Designing a minibinder against a lectin

The target is a lectin, or possibly one domain of it: MSYSITARIYQTNPNAFFQVVEKTVWNYANGGNWTEANGQHILSMGGSGTSGTMRFSSSDTGESFLVALGVHNYKRWGDIVADLKNDQTGIIINPEYYKAGKRATQRERQLSQFTVKNSKGRPLTVNFTDADGKDLACDIIIG

The starting design is a 63-residue minibinder: MKIIRKYKAKHKTSGLKFTVYVDEEGNIEAILESSGAVIKLASIDANKVEEFFKEANFDIEEV

Backbone model:
């Protein structure tokens, strides 16, 4: 059936400010869409097997990273790709999770919480606060 | 859902090719030509498709 992931963004360190600069949906099977409400980003999906990405950028520091969120085999998944170069965007990365792409194993991990440190030592965390069922929620915490 | 603009885009770094469609409601979809995968672009003004793809290191042209 349909799923949603509500993502809330927290930036806990005043030495940088990140903005969402790209959102994509891997529009497979039942498709999906991004909406925004009350400062939150909502990925709606028509069924299991779809995902989307959000790419974050800080003009102050030149840092960029991507968060992928989706549902695979009826279970939420997420990933963080840190230290993006200018040519690494959601259009390119979203499909890499599928069809034997190089990130498919990351989709299979299906962790409800994980942290990646970027090259400057900044911790980036995805934490699913509602990790089961069809109405999912996560915090994206930028240290 | 009537398509009003169509582009061909090639990622300079990877060589990946996309066909990009814009419909009458401003929805944007990029179809990866090698597999048929559809990527919906949710955060782009339909009038800035070429600018967005050029900034992402694509060659892009309306067809």

Structures and effects here are computational: a prediction, not a measurement, decides each outcome.

1. Q: Should the E29Q variant bind the target worse than the starting design? A: No, it is predicted to bind about the same. The binder's E29, on strand 3, hydrogen-bonds to target N27, whereas glutamine only grazes it. That bond seems to contribute little, and the starting sequence remains the working design.

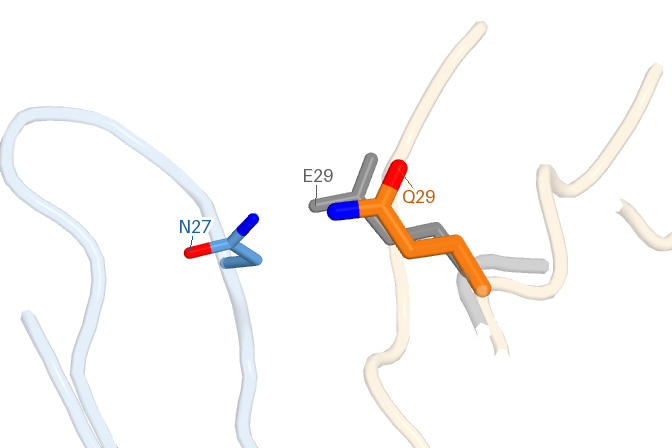
E29Q beside target N27, with the old side chain in gray, the new one in orange and the target in blue. The close-ups each come from a single predicted structure, whose polar contacts are dashed; only those that persist from model to model count as bonds in the text.

2. Q: Does F58L cost us anything in binding? A: Yes, a great deal of predicted binding is lost. The binder's F58, on strand 5, rests against target I92, while leucine finds no stable partner. Binder contacts from T13, E29 and I39 also disappear. Leucine is still hydrophobic, so the ring's size or shape probably matters.

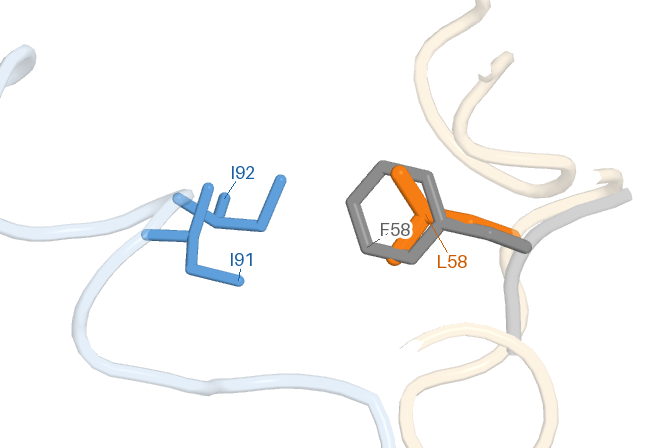
F58L with target I91 and I92.

3. Q: What is the predicted binding consequence of K40Y? A: Decline. The binder's K40, on strand 4, pairs its backbone with target V25 and hydrogen-bonds to target N33. Tyrosine keeps the pairing and leans against V25, but gives up the N33 bond, and binder E29, I39 and A42 lose contacts too. The added packing apparently cannot compensate.

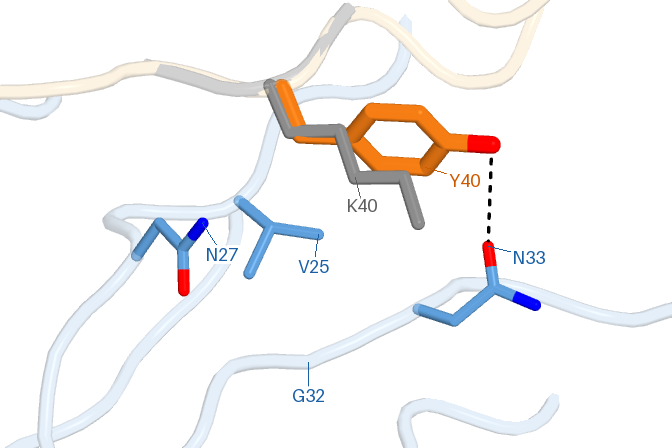
K40Y with target V25, N27, G32 and N33.

4. Q: Should F58S bind worse than the working design? A: Yes, it is predicted to be weaker. The small, polar serine loses the contact with target I92, although binder I39 gains one with target I91. This again suggests a need for the ring. The contacts do not clearly explain why serine does less harm than leucine.

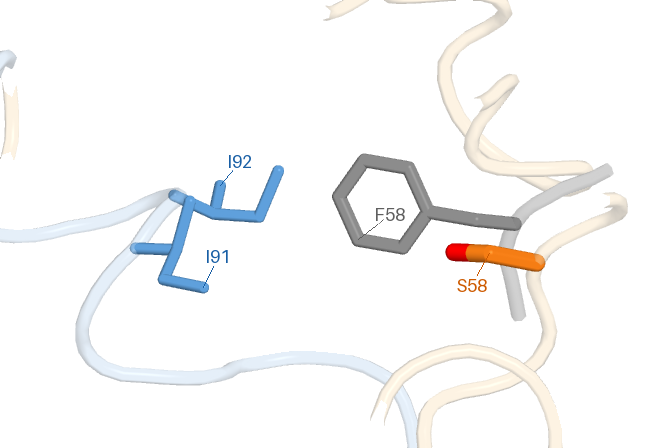
F58S with target I91 and I92.

5. Q: Is there a binding cost to L41P? A: Yes, modelled binding falls. Both leucine and proline touch target I91 from strand 4, but the neighbouring binder K40 loses its bond to target N33. Proline restricts the backbone and may distort this strand. A new contact between binder S35 and target K99 does not rescue the variant.

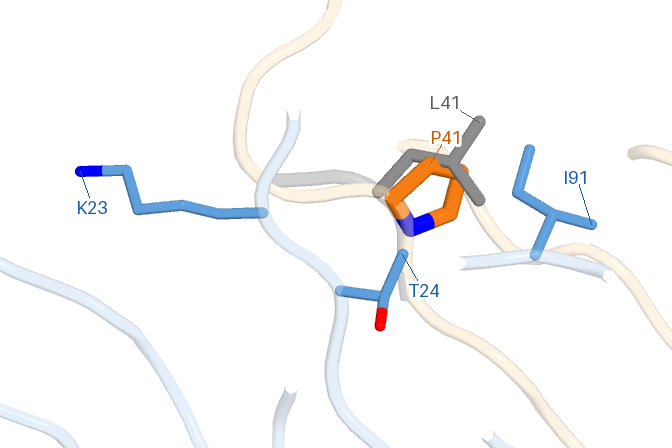
L41P with target K23, T24 and I91.

6. Q: What is the predicted effect of S14N on binding? A: None. Either residue in this binder loop only brushes target I92. Binder H11 and T13 lose their hydrogen bonds to target D87, while binder L16, A30 and I39 gain packing against target I91 or I92. These shifts may offset each other, and the working design keeps serine.

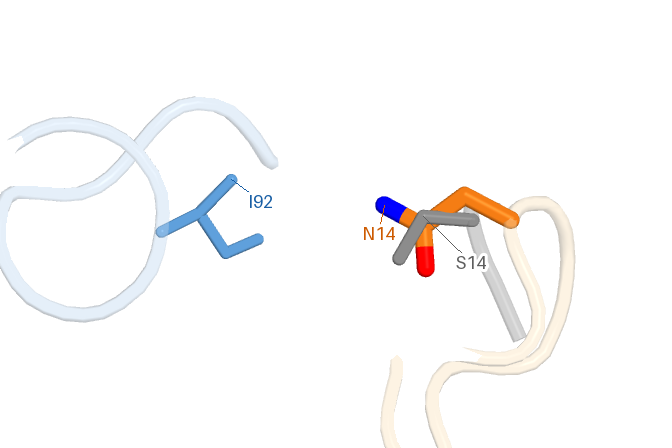
S14N with target I92.

7. Q: Would K40E bind the target less well than the working design? A: Yes, less well by prediction. Glutamate reverses the charge and preserves the backbone pairing with target V25, but makes no bond to target N33. The bond from binder E29 to target N27 also goes. Since E29Q tolerates that second loss, the N33 bond is the likelier reason that lysine beats both glutamate and tyrosine.

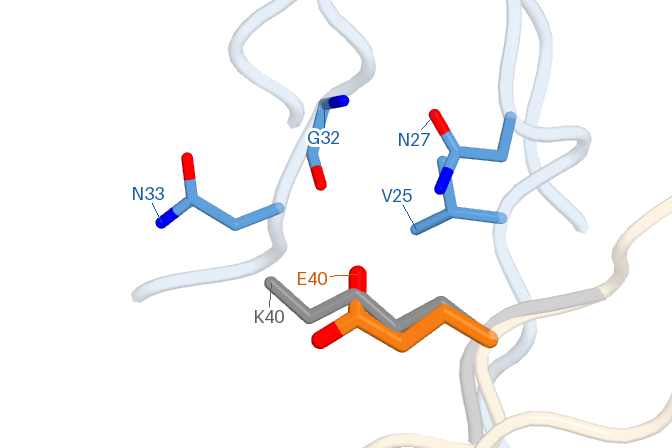
K40E with target V25, N27, G32 and N33.

8. Q: Does A37D cost any binding? A: No, it gains predicted binding. The binder's A37, on strand 4, scarcely reaches target W26. Aspartate sits against both W26 and K99 of the target and forms a salt bridge with the lysine. This pairing of opposite charges probably outweighs the contact that binder I39 loses with W26. The mutation joins the working design.

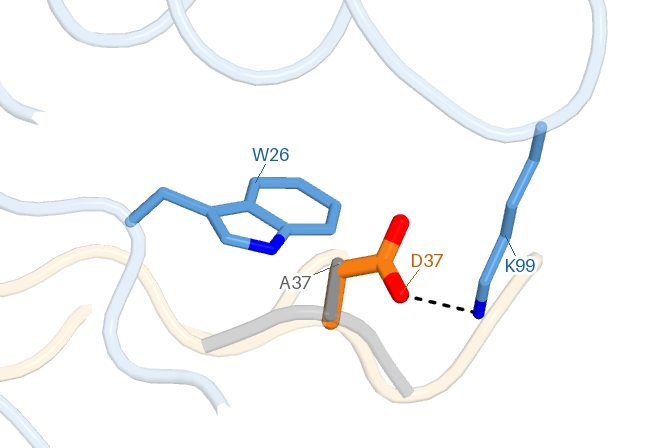
A37D with target W26 and K99.

9. Q: Which word describes the predicted binding consequence of F18P? A: Decline. From strand 2, the binder's F18 covers target I91 and I92, and proline holds on to neither. Binder L16 and L32 pick up contacts with target I92 and P95, respectively, but these seem insufficient. Both the missing ring and proline's poor fit in a strand could contribute.

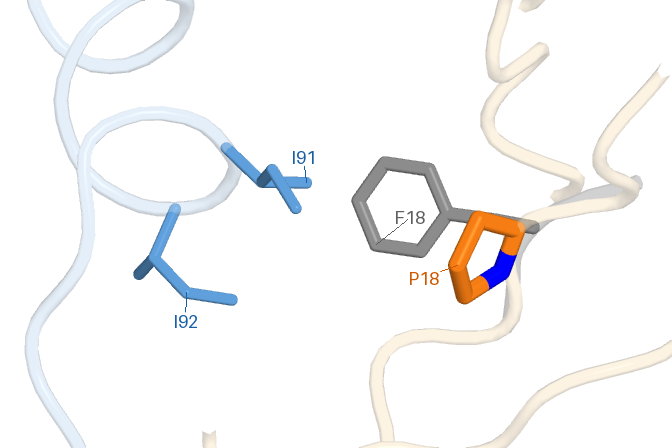
F18P with target I91 and I92.

10. Q: Should D37Q bind worse than the working design? A: Yes, its computed binding is weaker. Glutamine still lies against target W26 but, being neutral, cannot form the salt bridge to target K99. Binder E29 also loses its bond to target N27. Taken with the alanine comparison, this points to negative charge as the useful feature at binder position 37.

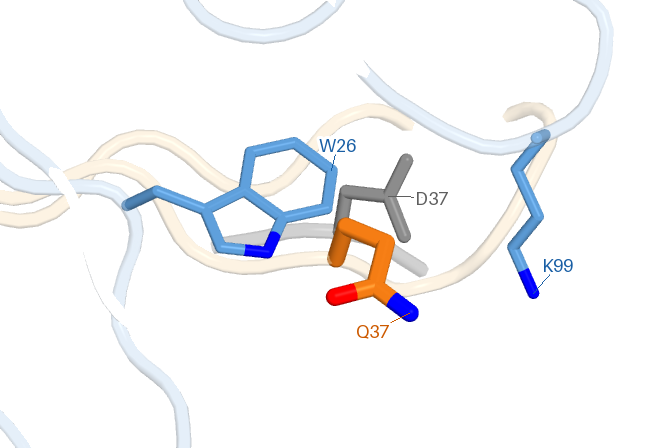
D37Q with target W26 and K99.

11. Q: Do we give up any binding with V38M? A: No, predicted binding holds. This strand 4 residue pairs with target N27 through the backbone, which methionine does as well as valine. Its packing against N27 goes, along with contacts from binder E29 and D37, so the backbone bond may matter more than the side chain. With no gain, valine stays.

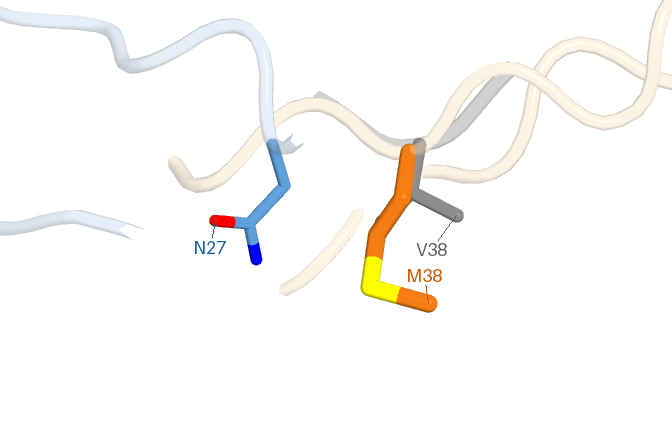
V38M with target N27.

12. Q: What is the modelled effect of F52L on binding? A: Decline. The binder's F52 extends from the helix to touch target E22 and I91, whereas leucine makes no lasting contact, perhaps because it is shorter. Elsewhere, binder K40 gains a bond to the backbone of target G32, and binder S43 loses its packing against target K23.

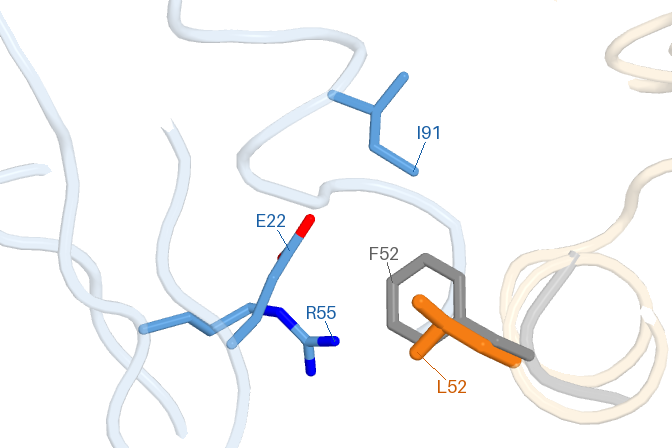
F52L with target E22, R55 and I91.

13. Q: Would H11N bind more weakly than the working design? A: Yes, that is the prediction. On strand 1, the binder's H11 hydrogen-bonds to the backbone of target D87 and nestles against that residue and target I92. Asparagine hardly reaches either, and binder N57 loses contact with D87 too. Polarity alone seems a poor substitute for the reach and flat surface of histidine.

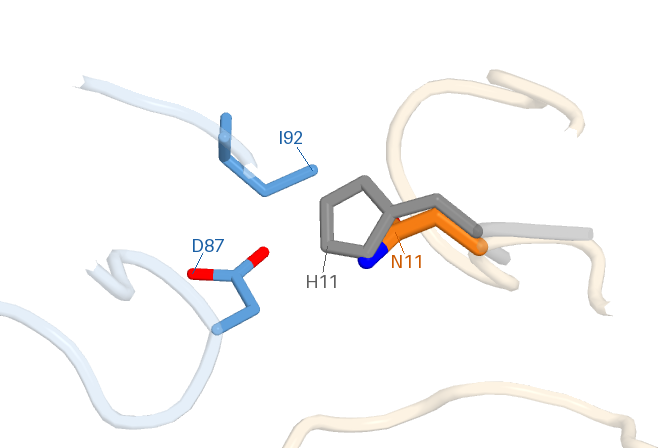
H11N with target D87 and I92.

14. Q: Does F58R cost us anything in binding? A: Yes, predicted binding drops sharply. Arginine makes a hydrogen bond to target T89 but abandons target I92, and binder T13 and E29 lose contacts, as they do with F58L. A charged group probably suits this hydrophobic spot poorly, even when it finds a bonding partner nearby.

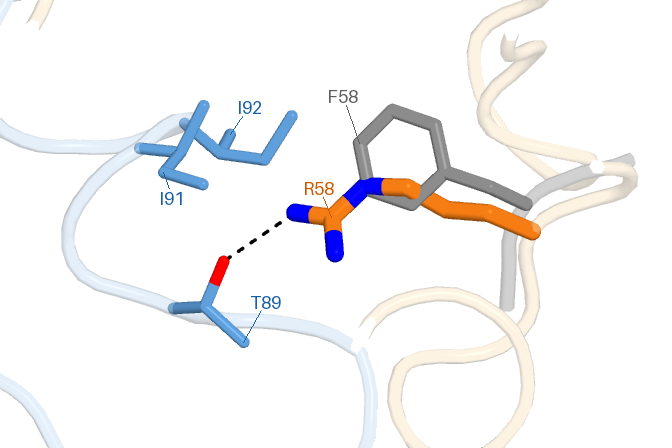
F58R with target T89, I91 and I92.

15. Q: What is the predicted binding consequence of F58W? A: None. Tryptophan keeps the contact with target I92, which gains binder L16 as a partner and loses binder F18. Some packing against target D87 also goes. Of these replacements for F58, only the aromatic one holds its ground, suggesting that a broad ring is what counts. The working design retains phenylalanine.

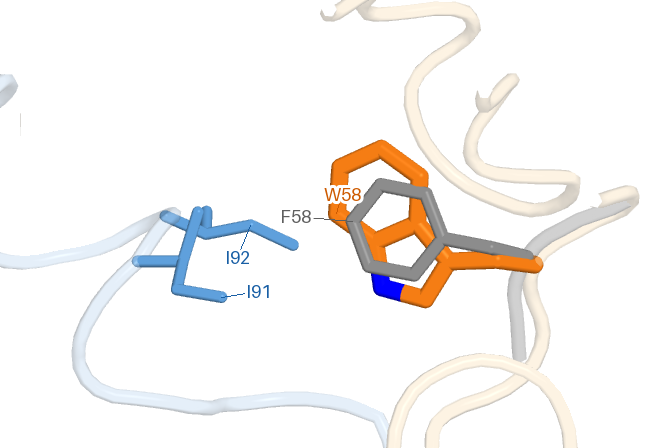
F58W with target I91 and I92.

16. Q: Should the F52Q variant bind worse than the working design? A: Yes, it is expected to. Glutamine fails to keep the helix's contacts with target E22 and I91, and the other contacts are unchanged. A polar and an aliphatic replacement now share the same shortcoming, which suggests that phenylalanine's shape lets it reach this surface.

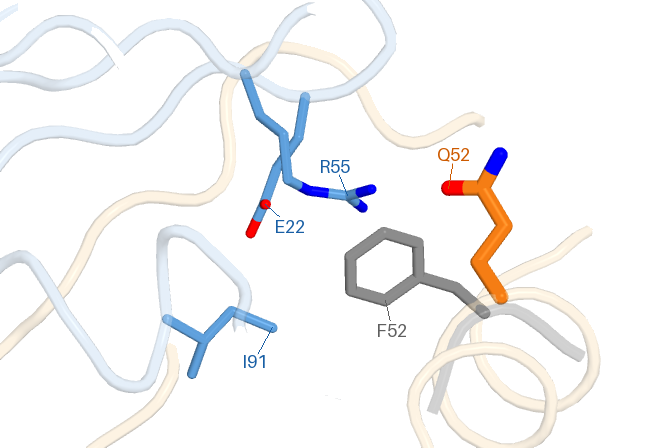
F52Q with target E22, R55 and I91.

17. Q: Is any binding lost with L41H? A: Yes, computed binding falls. Histidine still touches target I91 and adds packing and a hydrogen bond with target E22, but binder F52 loses its contact with I91. The contacts alone do not settle the cause, though partly burying a polar ring may cost more than the new bond returns.

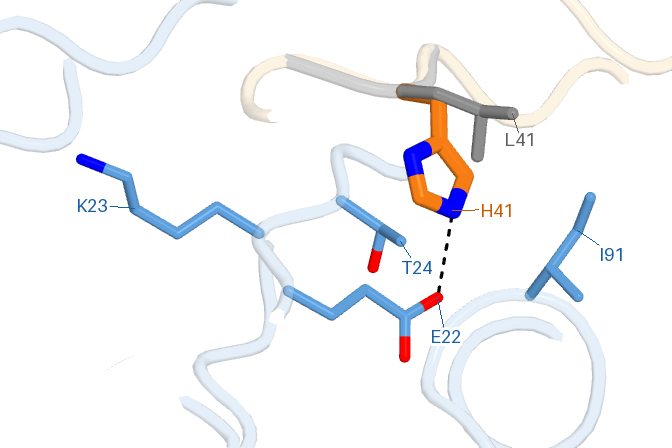
L41H with target E22, K23, T24 and I91.

18. Q: Which word sums up the predicted effect of A42Q on binding? A: Improvement. Like alanine, glutamine on strand 4 pairs its backbone with target K23 and touches target W34. It gives up packing against K23 but adds hydrogen bonds to target N33 and the W34 backbone, while binder K40 gains one to the backbone of target G32. This polar network plausibly outweighs contacts lost by binder E29, D37 and F52. The mutation joins A37D in the working design.

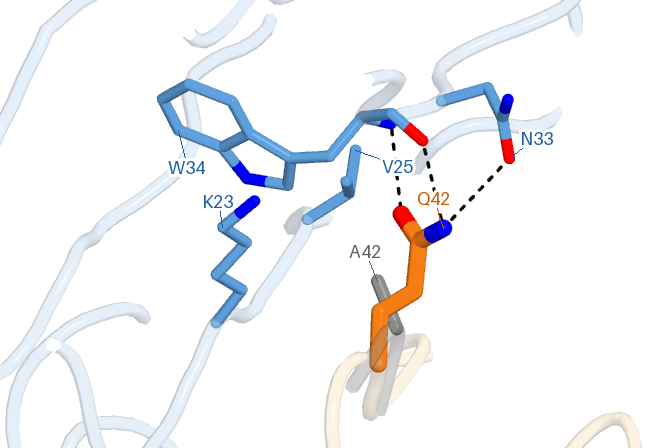
A42Q with target K23, V25, N33 and W34.

19. Q: Should Q42P bind the target worse than the working design? A: Yes, it is modelled as weaker. Proline touches target K23 and W34 but makes none of glutamine's hydrogen bonds, as it has neither a backbone NH nor a polar side chain. Nearby packing rearranges, and binder K40 loses its bond to target N33. The broken bonds probably explain the decline, and glutamine stays.

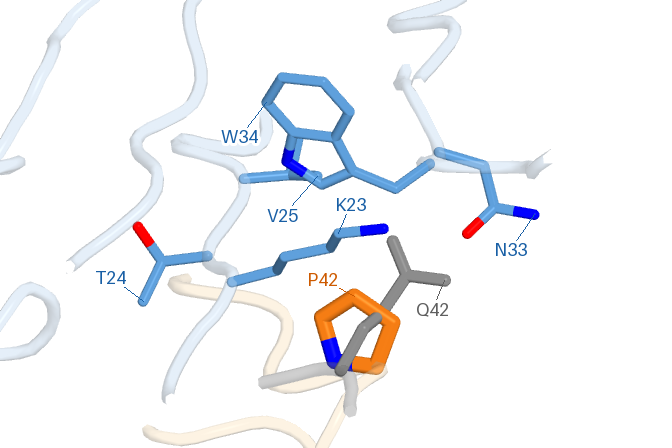
Q42P with target K23, T24, V25, N33 and W34.

The best design overall is A37D/A42Q, which has a confidently modelled interface and is predicted to bind far better than the start: MKIIRKYKAKHKTSGLKFTVYVDEEGNIEAILESSGDVIKLQSIDANKVEEFFKEANFDIEEV

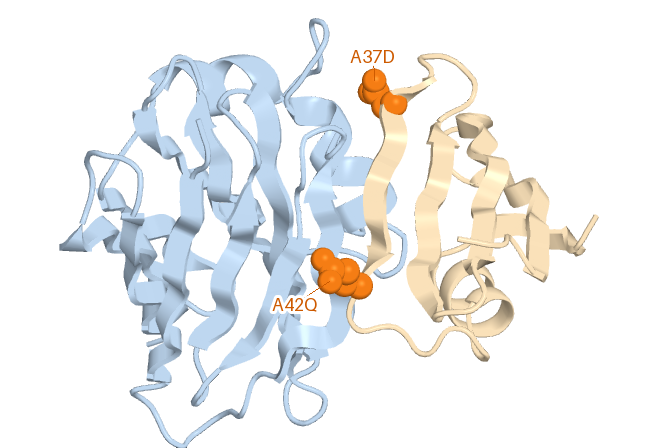
The final complex, with the target in pale blue, the binder in pale orange and the side chains changed by A37D/A42Q as orange spheres.

Against this lectin, the predictions favor a binder whose strand 4 pairs backbone to backbone with the target, using binder positions 38, 40 and 42 against target N27, V25 and K23. Along that strand they prefer aspartate at 37 for a salt bridge to target K99, lysine at 40 for hydrogen bonds to target G32 and N33, and glutamine at 42 for bonds to target N33 and W34.

They also favor hydrophobic cover around target I91 and I92. The binder supplies it with F18, I39, L41 and an aromatic ring at 58, either phenylalanine or tryptophan. Alongside, binder F52 rests against target E22, and binder H11 links the target's D87 backbone with its I92. Binder positions 14, 29 and 38 each tolerate the one substitution tried.

The predictions disfavor proline in the binder's contacting strands, removal of the rings at 11, 18, 52 and 58, and loss of the negative charge at 37 or the lysine at 40. They also warn against trading a hydrophobic side chain near the target's two isoleucines for a polar one, even when it brings a new hydrogen bond.